The target is a nitroreductase family deazaflavin-dependent oxidoreductase from the Terrabacteria group.

Target sequence: MAQIPDDLAAANRKLIGEFRAAGRSLPGRPLLLLTTTGARTGTARTTPMMYVRLDDRLLVIASAAGSPRHPDWYHNLVANPDVTVEVDGEEYRATARPADDRDALFARIEERYPFFTDHQAGVDRRIPVVELIRA

Starting nanobody, numbered sequentially along its chain: QVQLVESGGGLVQAGGSLRLSCAASGFTLSSGITHWYRQAPGKEREWVAAIYSSGGDTHYADSVKGRFTISRDNAKNTVYLQMNSLKPEDTAVYYCNVLKIGPSGELVEYWGQGTQVTVSS

Predicted starting complex, target first:
Amino acid sequence: MAQIPDDLAAANRKLIGEFRAAGRSLPGRPLLLLTTTGARTGTARTTPMMYVRLDDRLLVIASAAGSPRHPDWYHNLVANPDVTVEVDGEEYRATARPADDRDALFARIEERYPFFTDHQAGVDRRIPVVELIRA
Amino acid sequence: QVQLVESGGGLVQAGGSLRLSCAASGFTLSSGITHWYRQAPGKEREWVAAIYSSGGDTHYADSVKGRFTISRDNAKNTVYLQMNSLKPEDTAVYYCNVLKIGPSGELVEYWGQGTQVTVSS
């Protein structure tokens, strides 16, 4: 597939809408919405993403399915770590912090979701783990 | 290219069993989270079950817990829903759904077309 079609963007808007209409929680889905500030544009960017909770830490993984570059939302939060999180029926401001203990966290994440091992094996970059800390 | 095809639906008497299948092509099911949803006439779509990437991490709605079992066969790239002790209120179109991380770092969602289950009293 050379390009992601407009239908994918429409599908993401639909998922965001369903999540919000359901009160910011969808059963059986480890899903949050992360709103970052675009590093180049300065405009808000909302991304539906998978999360993992370990020891009460809320984590998101910048694997981008093993793409060779970090995803845009990672670049955005590095440029501006003030983000908005929508998860578990709540919406709140948070600080996004790439984890210093990334290797220990990533090993535990791989145990639960083995596909992250494949993602990491396919790239030279060290896939970041980002902690979302309630402001 | 990416397809999810459900099968195994039909008419069954209350107390009976059915096994639904969701066969995937164009991607590997273990690379994401597979869900079963259902939609009864005049009702909103409801979540039924999920199987996470590891295959041993399964989750169920309270209404089906203990009666339905979700499982995956990686060799056949297929997820199953074993439905036992069926009740008339289980009558619905059952949909397979896959949630996975996309190459741009956003979640990507795929839906099947659904398979009809009718439980007669």

Every structure and effect described here is a computed prediction, and none comes from measurement.

The first mutant is S31G+G102N+G105D. In the starting binder, Ser31 of CDR1 grazes target Phe115, while in CDR3 Gly102 grazes target Ala64 and Ala65 and the Gly105 backbone hydrogen-bonds to target Trp73. The predicted affinity trails that of the start, which remains the parent sequence. Asp105 hydrogen-bonds to target Ser63, Ala64 and Trp73, but binder Ile101 stops packing against target Ala64 and binder Pro103 loses its bond to target Ser67. The new bonds may come at the expense of the loop's fit, although no one mutation can be blamed.

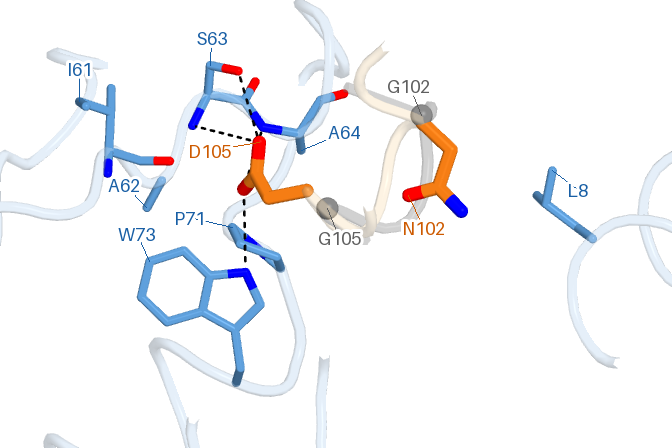
G105D and G102N near target Leu8, Ser63, Ala64 and Trp73, with old side chains gray, new ones orange and target residues blue. Only one of the repeated predictions is pictured each time, with dashes for its possible hydrogen bonds; some don't hold up in repeat predictions, and the text doesn't count them.

Y52T+I101V+E109D shortens three side chains. Tyr52 of CDR2 rests against target Pro30 and Tyr113 and hydrogen-bonds to the target's Gly28 backbone. In CDR3, Ile101 meets target Ala64, Phe115 and Phe116, and Glu109 pairs with target Arg29. These mutations are predicted to make the nanobody bind far worse. Asp109 keeps the salt bridge, but Thr52 retains only target Tyr113, and Val101 meets only target Ala65. Lost packing in two loops is a plausible cause.

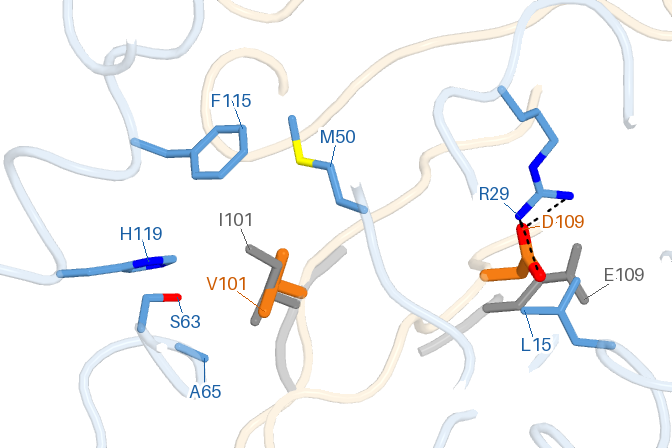
I101V and E109D, with target Arg29, Met50, Ala65 and Phe115.

G56S alters a CDR2 glycine that has no lasting contact with the target. With this mutation, affinity is expected to increase, and the mutant becomes the parent sequence. Ser56 makes no lasting contact either, so the contacts do not explain the gain.

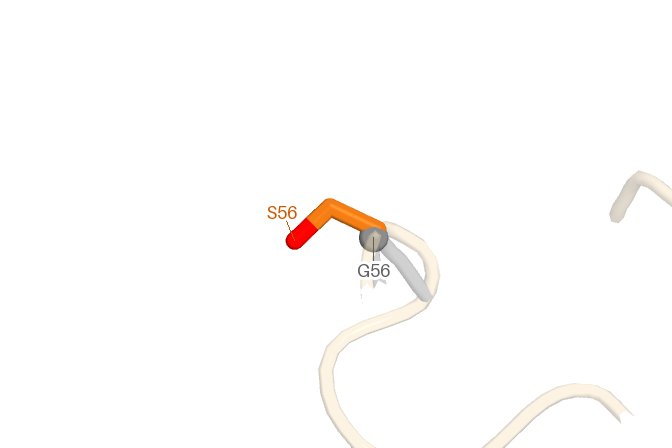
G56S, with no target residue near enough to be drawn.

I33T replaces a CDR1 isoleucine that lies against target Pro30. The computed affinity falls far below that of the parent sequence. Thr33 leaves the proline and only brushes target Tyr113. A smaller, more polar side chain probably cannot cover the nonpolar proline ring.

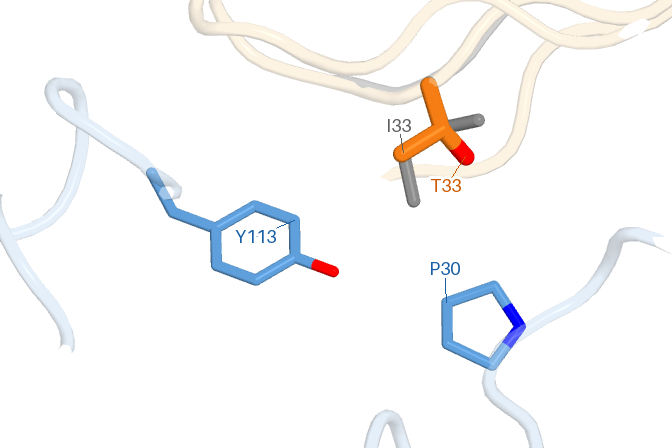
I33T, with target Pro30 and Tyr113.

S53D puts a charge in CDR2, where Ser53 sits against target Tyr113 and Phe115. The modelled nanobody binds far worse. No reliable pose emerges, so its contacts are unknown, but a carboxylate beside two aromatic rings would probably give up water without finding a compensating partner.

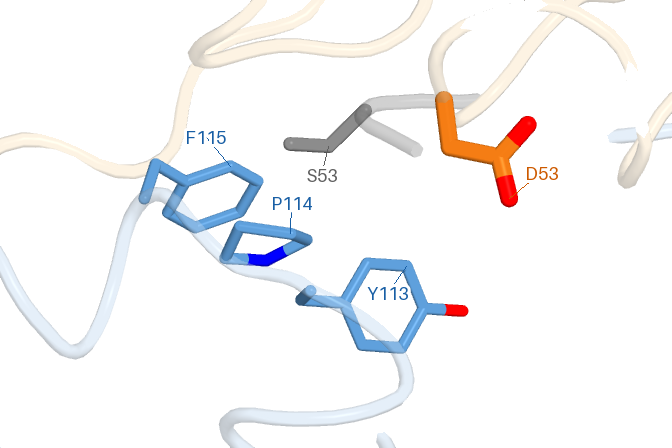
S53D laid onto the parent's pose, beside target Tyr113, Pro114 and Phe115.

E109D now appears alone. Binder Glu109 forms a salt bridge with target Arg29 while lying near the like charge of target Glu18. On this shortening, predicted affinity rises, and the mutation joins the parent sequence. Asp109 keeps both charged neighbours, binder Ile101 gains packing with target Met50, and binder Tyr37 loses packing with target Arg29. The shorter acid may let CDR3 settle more favorably. The earlier loss with Y52T+I101V+E109D therefore probably arose from its other mutations.

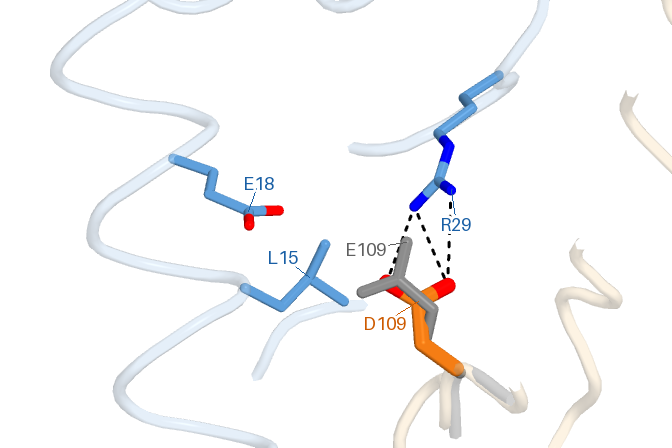
E109D, with target Leu15, Glu18 and Arg29.

L107E changes a CDR3 leucine that nestles against target Leu31, Met49 and Met50 and shares a backbone hydrogen bond with target Pro48. The predicted affinity lags far behind that of the parent sequence. The mutant cannot be placed with confidence, and the likely reason is the cost of pressing a charge into a hydrophobic patch.

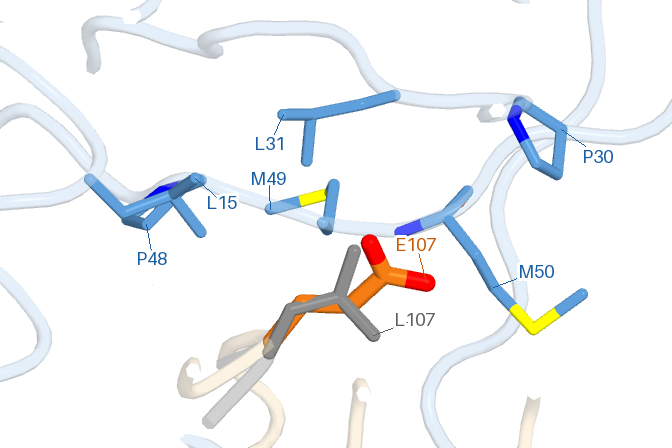
L107E, with target Leu31, Pro48, Met49 and Met50.

P103H+V108D+D109P falls entirely within CDR3. The Pro103 backbone bonds to target Ser67, Val108 touches target Pro5, and Asp109 pairs with target Arg29. Together the mutations are predicted to weaken binding greatly, and the bound arrangement is left uncertain. Removal of the salt bridge, a charge at a nonpolar contact and the relocation of a rigid proline could each contribute.

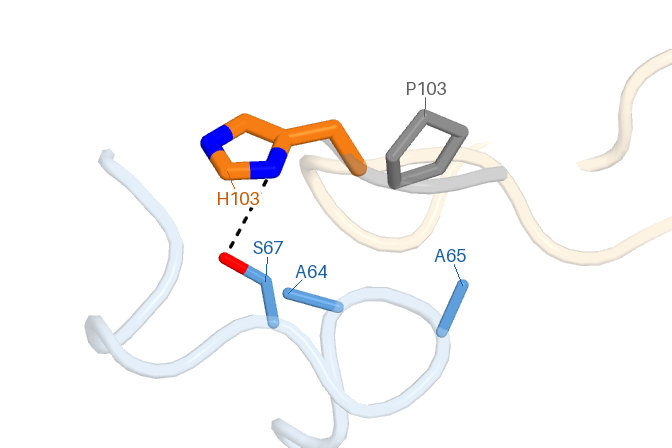
P103H, with target Ala64, Ala65 and Ser67.

G32F adds an aromatic ring to CDR1, where Gly32 only skims target Phe115. With phenylalanine here, affinity is expected to drop steeply. No dependable pose is found. The position may lack room for a large side chain, or may need a backbone shape that glycine adopts easily.

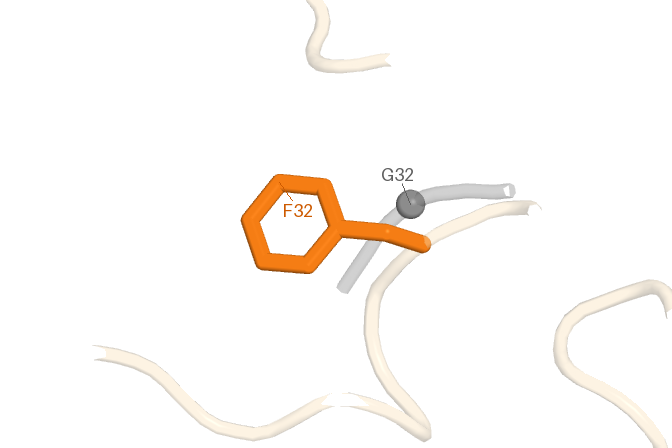
G32F, with no target residue close enough to show.

The next mutant is S54T+S104G+E106S. Ser54 of CDR2 lightly contacts target Arg112 and Pro114. In CDR3, Ser104 grazes target Ala64, Pro71 and Trp73, and Glu106 lies against target Leu8 and Pro48. The predicted affinity exceeds that of the parent sequence, and all three mutations are carried forward. Thr54 packs against target Pro114, Gly104 keeps the same faint contacts, and Ser106 hydrogen-bonds to target Asn12 while retaining Pro48. The added methyl group and the hydrogen bond may both help, but their shares cannot be separated.

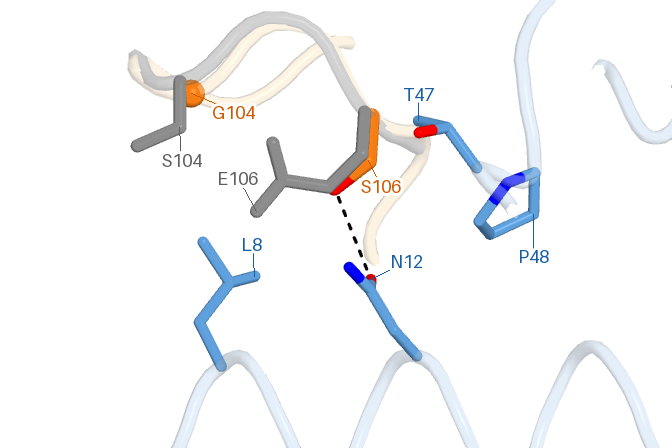
E106S and S104G, with target Leu8, Asn12, Thr47 and Pro48.

P103D+L107Q+Y110I alters CDR3, where Pro103 bonds to target Ser67, Leu107 covers the patch around target Met49, and Tyr110 rests on target Ile4. The combination makes the nanobody bind far worse in the prediction. Gln107 trades the patch for target Leu15, Asp103 and Ile110 make only glancing contacts, and binder Ile101 loses target Ala64, Ala65 and Phe116. This fits a need for a nonpolar residue at 107, though the other mutations may share the blame.

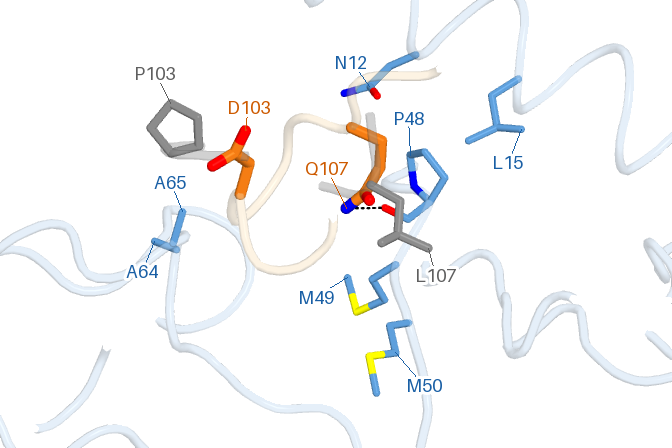
L107Q and P103D, with target Leu15, Met49, Met50, Ala64 and Ala65.

G32M places a flexible side chain at the CDR1 glycine bordering target Phe115. With methionine here, computed affinity decreases sharply. Met32 finds no stable partner, and binder Ile101 gains target Phe115 but loses target Met50. Since methionine and phenylalanine both fare badly, added bulk or the loss of glycine itself is a likelier cause than ring shape.

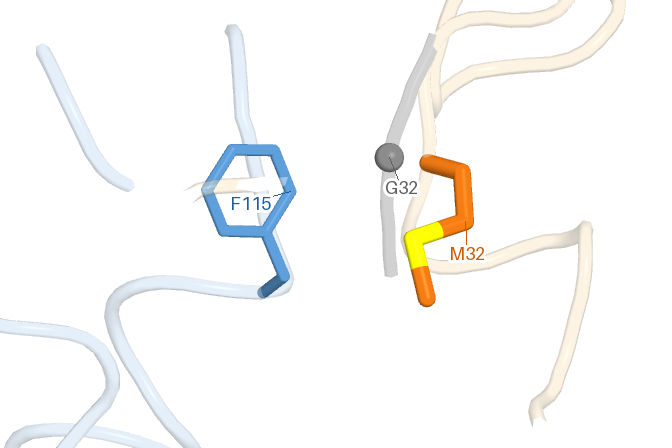
G32M, with target Phe115.

Y52L removes the CDR2 tyrosine that spans target Pro30 and Tyr113 and bonds to the target's Gly28 backbone. The modelled affinity falls short of that of the parent sequence. Leu52 keeps only target Tyr113, as threonine did. Hydrophobicity alone seems insufficient where tyrosine supplies both a broad ring and a hydroxyl.

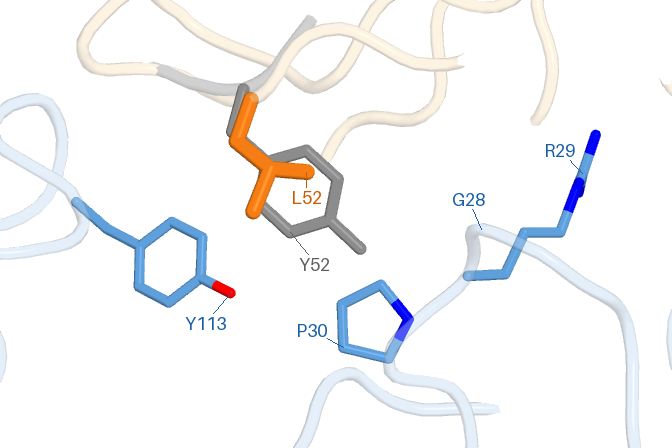
Y52L, with target Gly28, Arg29, Pro30 and Tyr113.

A50Q+S53Y+L107V involves two loops. In CDR2, Ala50 grazes target Gly28 and Ser53 meets target Tyr113 and Phe115, while Leu107 of CDR3 occupies its hydrophobic patch. The mutant is predicted to bind much more weakly. Gln50 adds no firm contact, Tyr53 lies against target Pro114, and binder Tyr52 loses target Gly28 and Pro30. Val107 still reaches the patch, so crowding in CDR2 is a plausible, though unisolated, cause.

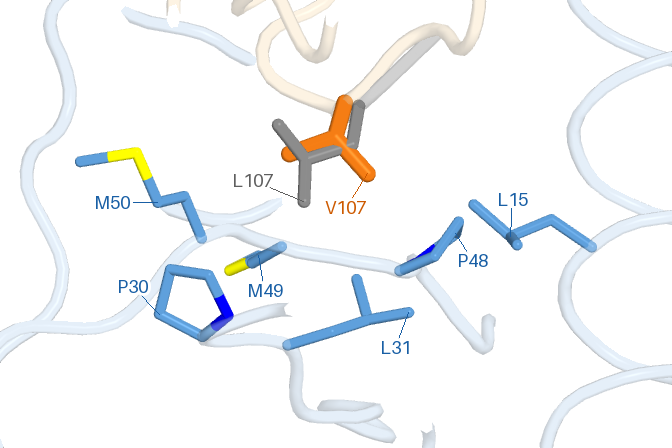
L107V, with target Leu31, Pro48, Met49 and Met50.

S31E+L107I+D109W changes the serine near target Phe115, the same leucine, and the acid paired with target Arg29. With these mutations, a large fall in affinity is expected. Glu31 approaches the like charge of target Asp118, and Trp109 packs against target Leu15 and Arg29 without a salt bridge. Ile107 preserves the leucine's contacts, which suggests that the charge changes may matter more.

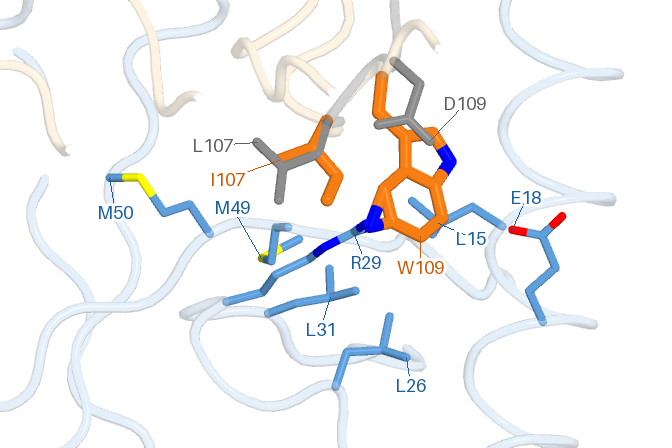
L107I and D109W, with target Leu15, Arg29, Leu31, Met49 and Met50.

G104Q lengthens a CDR3 residue in slight contact with target Ala64, Pro71 and Trp73. The predicted affinity roughly equals that of the parent sequence, which is retained. Gln104 reaches target Leu8, while binder Ile101 loses target Ala65. These changes may offset each other, or the position may simply be tolerant.

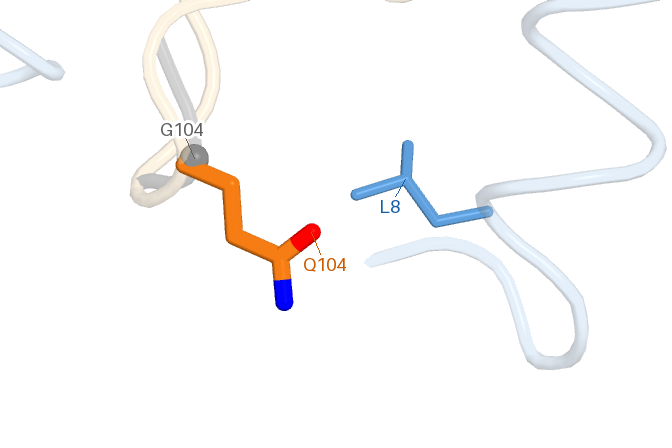
G104Q, with target Leu8.

I33V trims one carbon from the CDR1 isoleucine resting on target Pro30. This makes the modelled nanobody bind worse. Val33 loses the proline and merely brushes target Gly28, and binder Val2 parts from target Ile4. Reach appears to matter here, and the larger loss with similarly sized threonine suggests a further cost for polarity.

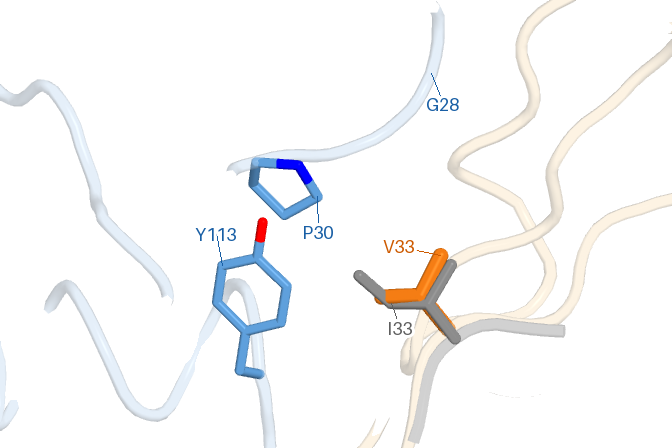
I33V, with target Gly28, Pro30 and Tyr113.

The best design carries S54T+G56S+S104G+E106S+E109D. It is predicted to bind far better than the start, with a confidently modelled interface.

Final sequence: QVQLVESGGGLVQAGGSLRLSCAASGFTLSSGITHWYRQAPGKEREWVAAIYSTGSDTHYADSVKGRFTISRDNAKNTVYLQMNSLKPEDTAVYYCNVLKIGPGGSLVDYWGQGTQVTVSS

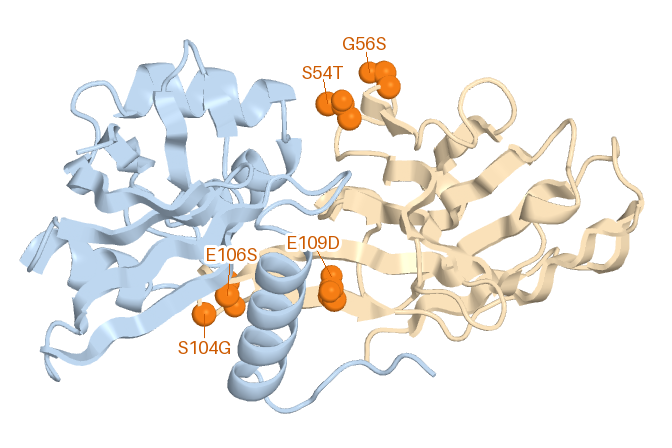
The final complex, with the target pale blue, the binder pale orange and the side chains that differ from the start as orange spheres.

The predictions favor a binder that fits closely around the target's Gly28 to Pro30 loop. On the binder, isoleucine at 33 reaches the proline, tyrosine at 52 supplies both packing and a hydrogen bond, and an acid at 109, preferably aspartate, pairs with target Arg29. Binder His35, Tyr37, Trp47, Asn97 and Leu99 also contact this region, but their preferences are untested.

In CDR3, the predictions favor keeping nonpolar Leu107 against target Leu31, Met49 and Met50, and Ile101 against target Met50, Ala64, Ala65 and Phe116, with the loop's backbone bonds to target Pro48, Ser67 and Trp73 intact. Binder Thr54, Gly104 and Ser106 are favored as a group, and Ser56 for reasons the contacts do not reveal.

The clearest things to avoid in the binder are bulk at Gly32, negative charge at Ser53 or Leu107, and smaller side chains at Ile33 or Tyr52. On the weaker evidence of combined mutations, the predictions also favor keeping position 53 small and preserving the salt bridge at 109.